# Reading a minibinder interface on a Methanothermobacter histidine kinase

The surface covered by this binder is a largely hydrophobic patch formed by several helices, bordered by polar side chains and an acidic loop. It belongs to a histidine kinase from Methanothermobacter, and the sequence used may represent just one domain. The binder is a 70-residue miniprotein with three helices.

Target sequence: MSMSMIHEKLYRSENLSDIDVRGYIEGLVRSIMFSYQKPDQRVDVRFDLDDVKLNIDTIMPLGLIINELVTNAFKYAFPNGDGELLVSLKRRGDNFVLRVADNGVGLPSDFSLDNLRSLGMLLVRNLTGQLDGTLEYTSGSGTEFQIEFSEIRYAERF

Starting binder: MRRLSAIARYARRSYEQVKPLFGSPDEALAVMKRLYGNLEIAARHTDDPERYEREAREFGETIDELRREQ

Computed backbone of the complex, before any changes:
């Protein structure tokens, strides 16, 4: 019996896409709200989440990305305390698109993905790479980050 | 190496990938602790919570090993 047969069986068992992503993202974001929402802050959080399941190796980096982007919104987007935050996950063909968008004050004018100065955004870029994804953003009457990614699969060549 | 589950391998790979972004192992391990908390949330959103509770324990043990290796 070759190691590839045993290895393949174990990886298939561990690759189950059985995490309810809608529940996970809602739970994660509400936990962040509990930790970071200020007493005078009234941020209306909206979810637009497809009913999909993903494996644990995908939801782990995805969760950290969400942690950083949502925390940034609560810390910096709404200096006057009020606003809206959208967290969206939609299937796009074989991929998924995460969006974290606020209607706050937008990013600093010198913000650049090529010259990141925040450890949180460096982590987001690194984690997007782990997902073999792409990171894009727009800034103006608020900020939107968009990450397109695919589910991580263990069953690739050993 | 043969003892490592997928979640333990993920934990070690994640630590090695984030470690250069931070000035100390303690900062990188703080990220790993956040992953642990996220895994606990994930365990509440699956049809197989016993599996993910087991994986959360193994993830936590891996963090402890990484801390001792520093």
């Amino acid at each position: 019996m070759s190691m590839s047969m045993i290895h393949e069986k174990l990886y298939r068992s561990e690759n189950l896409s059985d995490i309810d992503v809608r529940g996970y993202i809602e739970g994660l974001v509400r936990s962040i709200m509990f930790s970071y929402q200020k007493p005078d802050q009234r941020v209306d959080v909206r979810f637009d989440l497809d009913d999909v399941k993903l494996n644990i190796d995908t939801i782990m980096p995805l969760g950290l990305i969400i942690n950083e982007l949502v925390t940034n919104a609560f810390k910096y987007a709404f200096p006057n305390g009020d606003g809206e935050l959208l967290v969206s996950l939609k299937r796009r063909g074989d991929n998924f698109v995460l969006r974290v968008a606020d209607n706050g004050v937008g990013l600093p004018s010198d913000f650049s993905l090529d010259n990141l100065r925040s450890l949180g955004m460096l982590l987001v870029r690194n984690l997007t790479g782990q997902l073999d994804g792409t990171l894009e953003y727009t800034s103006g009457s608020g900020t939107e980050f968009q990450i397109e990614f695919s589910e991580i699969r263990y069953a690739e060549r050993f | 190496m043969r003892r490592l589950s997928a979640i333990a391998r993920y934990a070690r790979r994640s630590y090695e990938q984030v470690k250069p972004l931070f000035g100390s192992p303690d900062e990188a391990l703080a990220v790993m602790k956040r992953l642990y908390g996220n895994l606990e949330i994930a365990a509440r959103h699956t049809d197989d919570p016993e599996r993910y509770e087991r994986e959360a324990r193994e993830f936590g043990e891996t963090i402890d090993e990484l801390r001792r290796e520093q």

All structures were generated by a model, and the effects on binding were predicted from those interfaces, never measured. Each trial was compared with the baseline, the best design up to that point. Edited residues always belong to the binder.

## Trial 1: L21->N

L21->N, in helix 1, made predicted affinity much lower. The leucine had rested against target L123 and N126, whereas the variant could not be placed reliably. Asparagine probably lost that nonpolar contact and brought an amide that is costly to shield from water.

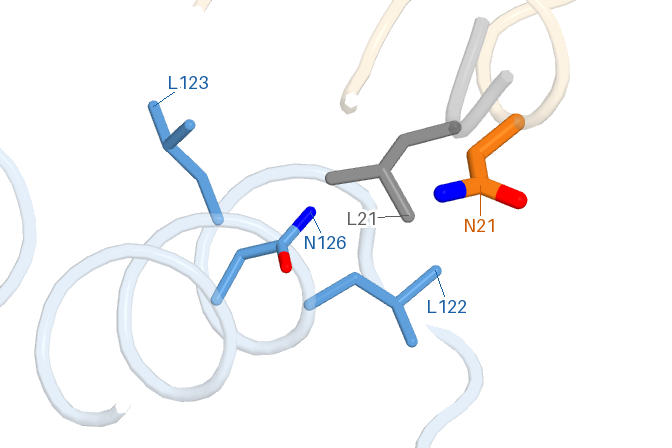
L21->N near target L122, L123 and N126, with the old side chain in gray, the new one in orange and target residues in blue. In every panel, a dashed line is a polar contact in that particular model; the text counts only contacts that most of the models share.

## Trial 2: T46->K

With T46->K, in the loop after helix 2, predicted affinity was far lower. Threonine had hydrogen-bonded to the backbone of target D18, and no convincing complex emerged with lysine. A positive charge might seem suited to an acidic loop, but the long side chain may not have fitted so close to the target backbone.

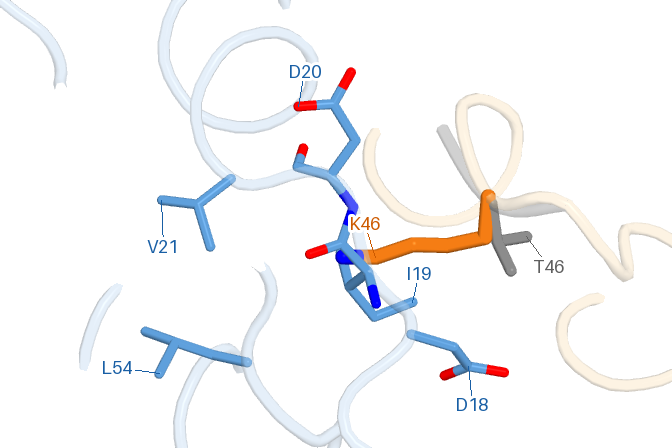
T46->K, laid onto the earlier design's pose, beside target D18, I19 and D20.

## Trial 3: N38->S

Predicted affinity was much lower after N38->S in helix 2. Asparagine had formed a hydrogen bond with target N67, and the serine variant had no dependable binding arrangement. Serine can also hydrogen-bond, but was probably too short to reach that partner.

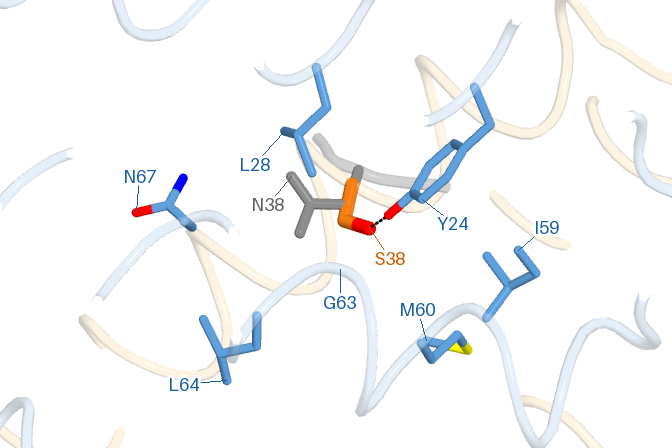
N38->S among target L28, L64 and N67.

## Trial 4: I7->R, R13->Q, A42->V

Combining I7->R and R13->Q in helix 1 with A42->V in helix 2 gave lower predicted affinity. R7 kept isoleucine's contact with target I56 and added a salt bridge to D57. Q13 grazed target E156, where arginine had no steady partner, and binder A6 gained contact with target Y11. V42 met target I19 and Y24, as alanine had. These contacts did not explain the decline, though valine may have crowded its site.

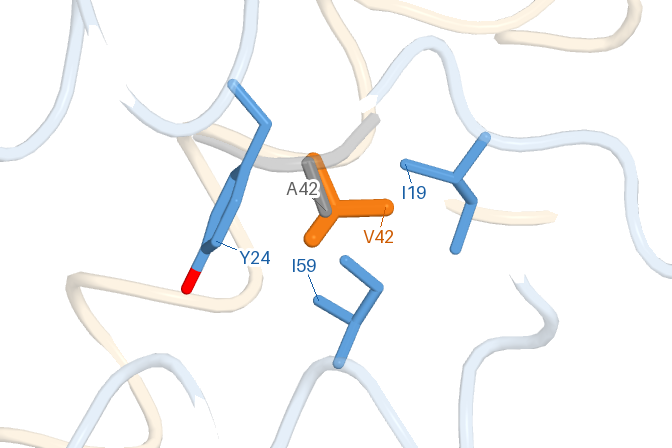
A42->V against target I19, Y24 and I59.

## Trial 5: L39->K

The helix 2 edit L39->K left predicted affinity far lower. Leucine had nestled against target I56 and M60, and with lysine the binder's position became uncertain. Burying a charge against these hydrophobic side chains was the likely cost.

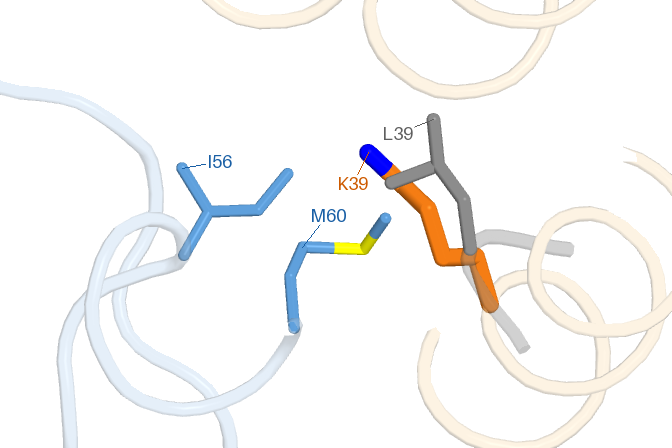
L39->K facing target I56 and M60.

## Trial 6: Q17->T

Q17->T in helix 1 left predicted affinity essentially unchanged. Glutamine's hydrogen bond to target Q130 gave way to glancing contact with N126 and Q130. That bond apparently added little, perhaps because water can satisfy such polar groups equally well. The baseline kept Q17.

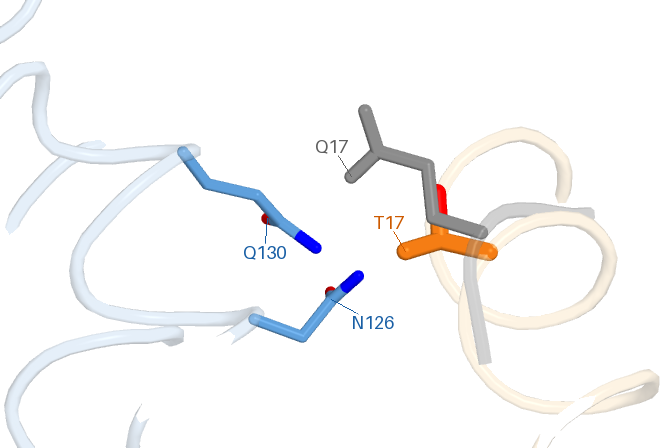
Q17->T near target N126 and Q130.

## Trial 7: Q17->A, V18->I, V31->L, A42->L

Q17->A and V18->I in helix 1, with V31->L and A42->L in helix 2, produced much lower predicted affinity. In the baseline, Q17 bonded to target Q130, V18 brushed L123, V31 lay against L64 and L123, and A42 met I19 and Y24. The variant had no trustworthy placement. Enlarging several nonpolar side chains may have overfilled the interface, but no edit could be singled out.

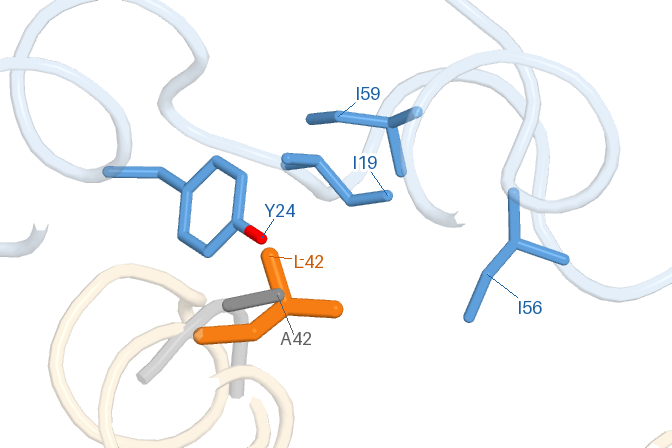
A42->L among target I19, Y24, I56 and I59.

## Trial 8: R34->N, L39->W, Y52->M

Predicted affinity was far lower with R34->N and L39->W in helix 2 plus Y52->M in helix 3. R34 had touched target L64 and N67 and formed a salt bridge with E68, while Y52 had bonded to D18 and covered I19 and I56. The new complex was too uncertain to interpret. Lost polar contacts could have mattered, as could tryptophan's bulk against target I56 and M60.

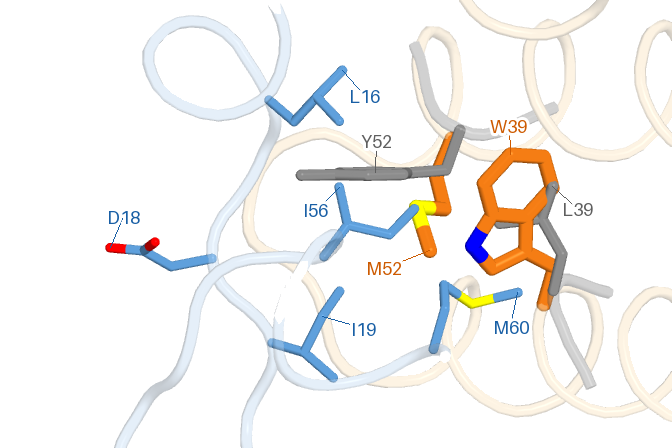
Y52->M and L39->W near target D18, I19, I56 and M60.

## Trial 9: A42->V

On its own, A42->V in helix 2 made predicted affinity much lower. Alanine's fit against target I19 and Y24 was replaced by no reliable arrangement at all. This suggested a space too tight for a branched side chain, although valine's weaker preference for helices could also have contributed. The milder decline in trial 4 hinted that its other edits had partly compensated.

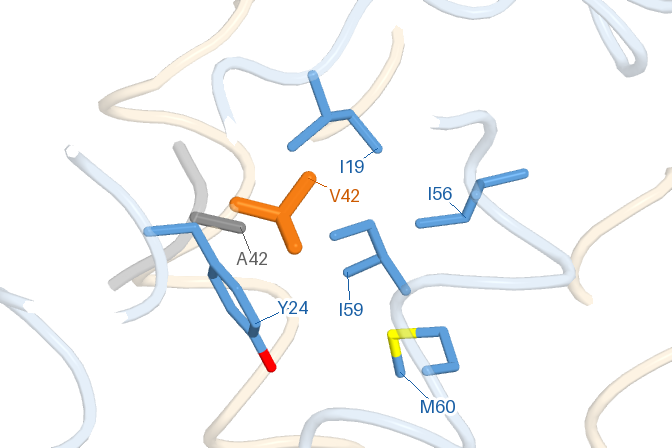
A42->V surrounded by target I19, Y24, I56, I59 and M60.

## Trial 10: T46->S

The loop edit T46->S gave higher predicted affinity. Serine lost threonine's hydrogen bond and only skimmed target D18 and I19, and binder I7 left target I56. However, neighbouring binder D47 now lay against target D18 and formed a backbone-to-backbone hydrogen bond with it. Removing a methyl group may have let the two loops settle together, consistent with the poor result for the larger lysine. This design became the baseline.

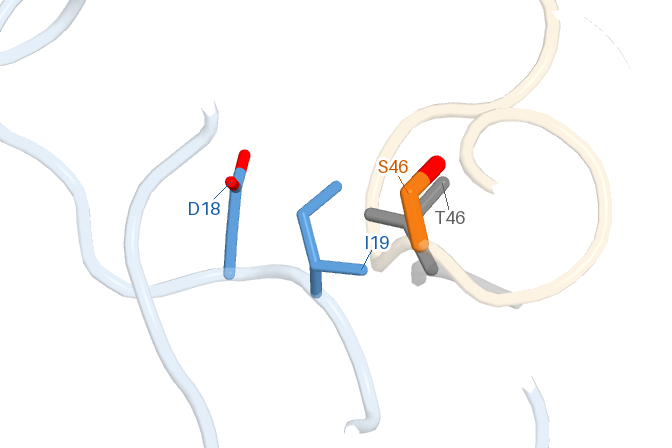
T46->S beside target D18 and I19.

## Trial 11: L35->Y, A42->L, D47->S, R51->L

L35->Y and A42->L in helix 2, D47->S in the loop and R51->L in helix 3 together made predicted affinity far lower. L35 had contacted target M60 and L64, while D47 and R51 had formed salt bridges with target K53 and D18, respectively. No credible bound structure emerged. Crowding of target I19 and Y24 by L42 was plausible after trial 9, but tyrosine's bulk or the lost charges could also have hurt.

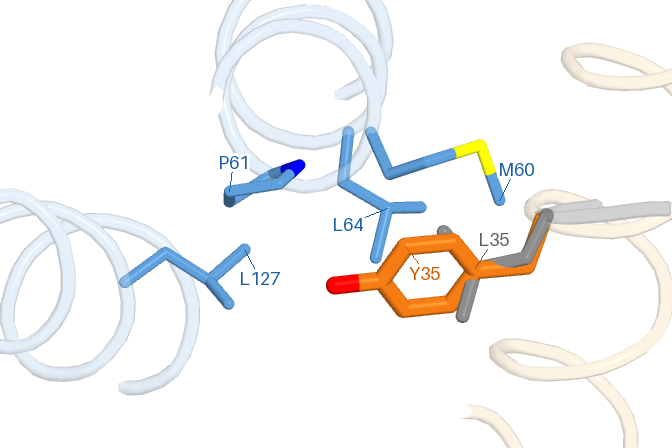
L35->Y near target M60, P61, L64 and L127.

## Trial 12: K33->R, R34->V, A42->V, H45->F

A set of helix 2 edits, K33->R, R34->V, A42->V and H45->F, resulted in much lower predicted affinity. K33 had no regular partner, R34 had paired with target E68, and H45 had lain over target G23 and Y24, bonding to the backbones of D20 and G23. The variant's placement was unresolved. Because A42->V had been so damaging alone, this trial said little about its companions.

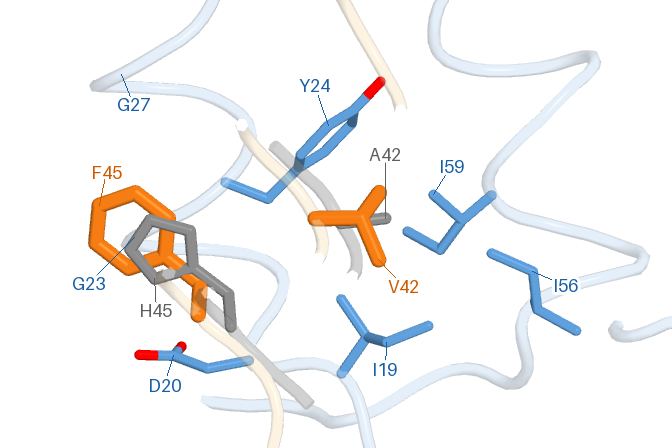
H45->F and A42->V near target I19, D20, G23 and Y24.

## Trial 13: S14->M, R34->T, H45->F

Predicted affinity was higher with S14->M in helix 1 and R34->T and H45->F in helix 2. Methionine reached target L127 and Q130, where serine had made no lasting contact. T34 traded the salt bridge to target E68 for contact with L64 and N67. F45 lost histidine's bond to target G23 but retained the backbone bond to D20 and the contact with G23 and Y24.

Glycine leaves a flat spot on a helix, which may suit a phenyl ring. Better nonpolar coverage plausibly outweighed the lost polar interactions, though the individual contributions were unknown. All three edits entered the baseline.

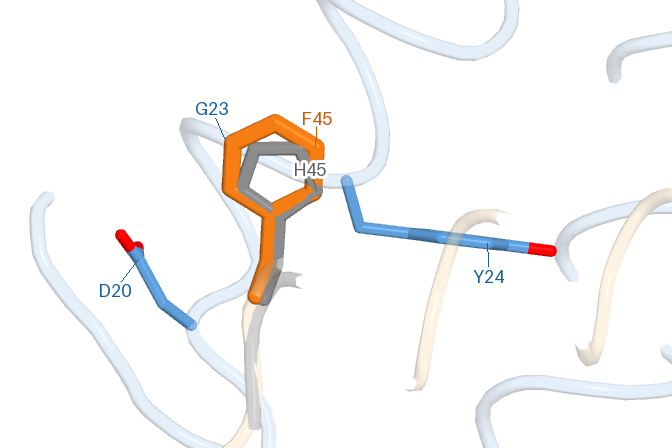
H45->F over target D20, G23 and Y24.

## Trial 14: F22->L, L35->A, D47->S, Y52->R

F22->L in helix 1, L35->A in helix 2, D47->S in the loop and Y52->R in helix 3 yielded higher predicted affinity. L22 still met target L119, while A35 kept target L64 but lost M60. S47 gave up the salt bridge to target K53 and added hydrogen bonding to D18. R52 replaced tyrosine's hydrogen bond to target D18 with a salt bridge, retaining I56 but losing I19.

Elsewhere, binder L21 and E27 gained target L122 and L119, respectively, while binder M14 left target L127 and Q130 and V18 left L123. Removing a negative charge near target D18 and adding a positive one may have driven the gain, but neither edit was isolated. All four were carried forward.

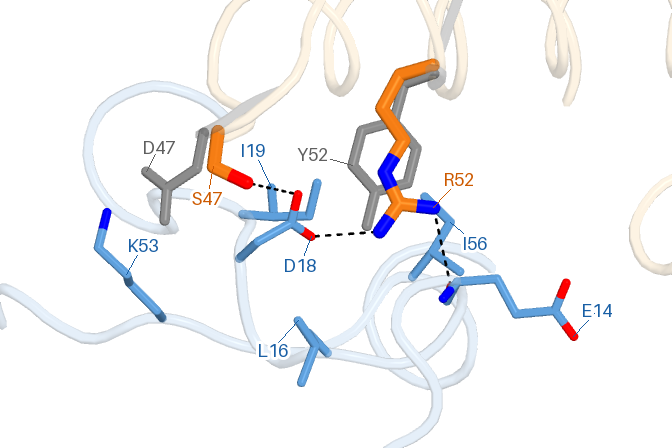
Y52->R and D47->S around target D18, I19, K53 and I56.

## Trial 15: A6->Y, E27->D, A35->L, R51->L

A6->Y in helix 1, E27->D and A35->L in helix 2, and R51->L in helix 3 left predicted affinity about the same. Y6 hydrogen-bonded to target D57, whereas alanine had only grazed E14. L35 regained target M60, and L51 sat more firmly against target E14 than arginine had. The shorter D27 nearly lost target L119, and binder S47 lost a backbone bond to target D18. Gains and losses may have cancelled, and the baseline stayed.

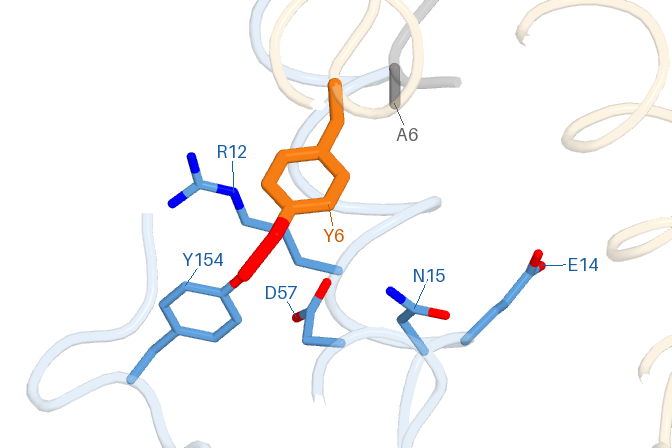
A6->Y near target E14, N15 and D57.

## Trial 16: V18->I, L22->D, E27->V, A42->W

With V18->I and L22->D in helix 1 and E27->V and A42->W in helix 2, predicted affinity was much lower. I18 lost valine's faint contact with target L123. D22 largely withdrew from target L119, a poor partner for a charge, although V27 stayed against it. W42 extended beyond target I19 and Y24 to I56 and I59, but binder L39 lost I56. Tryptophan may therefore have gained its contacts by displacing its neighbours.

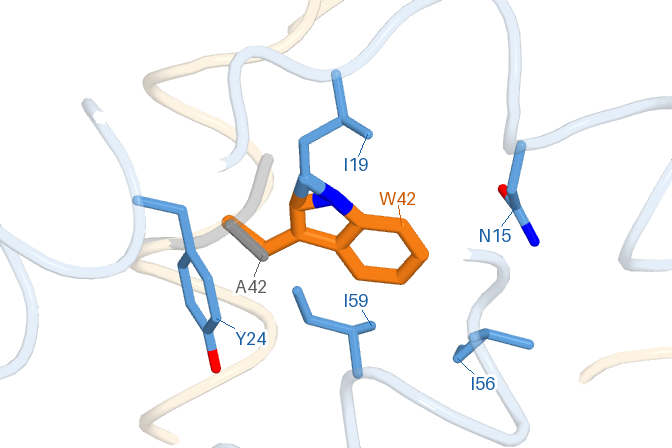
A42->W against target I19, Y24, I56 and I59.

## Trial 17: N38->R, I41->L, S47->N

N38->R and I41->L in helix 2, with S47->N in the loop, gave far lower predicted affinity. R38 preserved the hydrogen bond to target N67 but brought a charged side chain against L28. L41 kept target Y24 and L28 and lost G27, while N47 retained only part of serine's bonding to target D18. Binder V31 and E27 also lost target L64 and L119, respectively. Similar chemistry apparently could not make up for altered shapes.

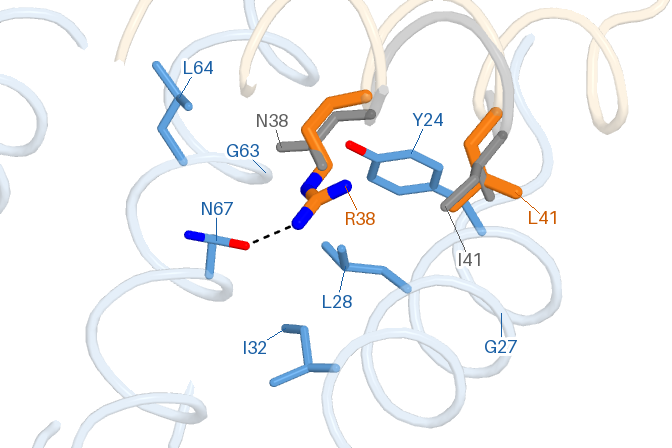
N38->R and I41->L near target Y24, G27, L28 and N67.

## Trial 18: E27->Q, A35->L, S47->E

Predicted affinity barely moved after E27->Q and A35->L in helix 2 and S47->E in the loop. Q27 loosened contact with target L119, while L35 again reached target M60. E47 kept the backbone pairing with target D18 and exchanged serine's other hydrogen bonds for a salt bridge to K53. Position 47 thus seemed to allow alternative polar partners. The baseline was retained.

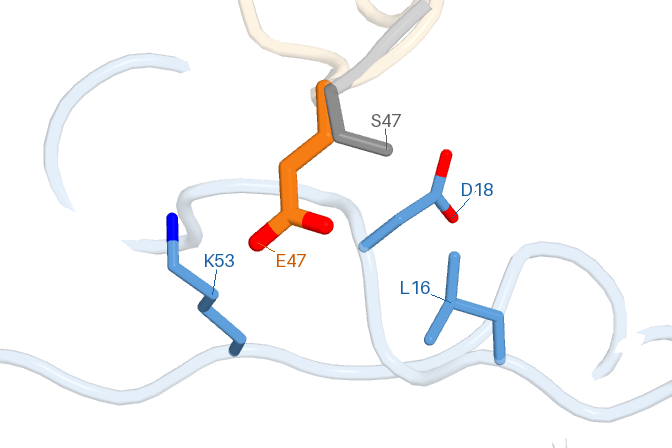
S47->E near target L16, D18 and K53.

## Trial 19: V18->A, N38->T, F45->Y, S46->Y

V18->A in helix 1, N38->T and F45->Y in helix 2, and S46->Y in the loop made predicted affinity much lower. A18 no longer brushed target L123, and T38 touched target L28 and N67 without asparagine's hydrogen bond. Y45 preserved phenylalanine's contacts, while Y46 pressed on target D18 and I19, which serine had only skimmed. The binder shifted, with V31 and T34 leaving target L64 and L39 leaving I56. Bulk at 46 and the missing bond at 38 were both plausible causes.

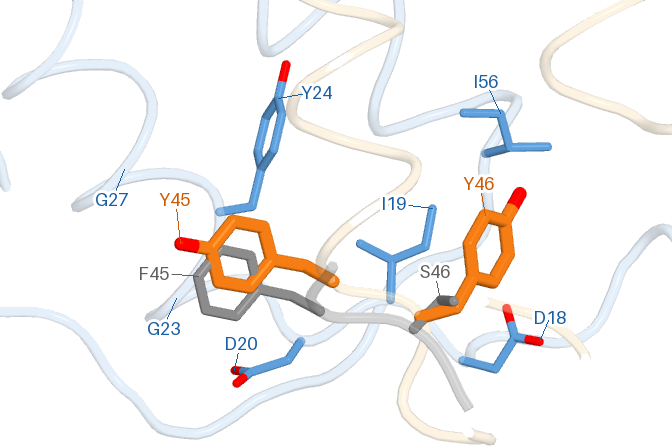
F45->Y and S46->Y near target D18, I19, G23 and Y24.

## What this target wants from a binder

The best design came from trial 14 and carried S14->M, F22->L, R34->T, L35->A, H45->F, T46->S, D47->S and Y52->R. Its predicted affinity was much higher than that of the start, and its interface was modelled with confidence. In the final model, binder M14 lay against target L64, and binder F59 against target M60.

Final binder: MRRLSAIARYARRMYEQVKPLLGSPDEALAVMKTAYGNLEIAARFSSDPERREREAREFGETIDELRREQ

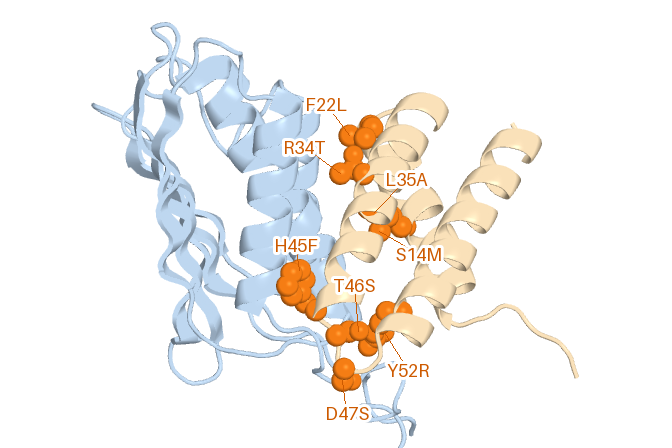
The final complex, with the target in pale blue, the binder in pale orange and side chains that differ from the start as orange spheres.

The predictions favor closely fitted nonpolar side chains over the target's helices. Binder L21 covers target L122 and L123, and L39 covers I56 and M60; a polar replacement at 21 or a charged one at 39 was enough to lower predicted affinity sharply. Binder L22, V31, I41 and F45 extend this surface, though the evidence for them comes only from combined edits.

Among polar contacts, the predictions favor asparagine at binder position 38, facing target N67, and backbone pairing from positions 45 and 47 to target D20 and D18. Serine at 47 and arginine at 52 appear to complement D18 well. The hydrogen bond from binder Q17 seems dispensable, and position 35 accommodates alanine or leucine.

Above all, the predictions favor alanine at 42 and serine at 46, beside target I19. Every design that enlarged either residue fared worse, even when it added contacts, so bulk there is best avoided, along with charges against the hydrophobic patch.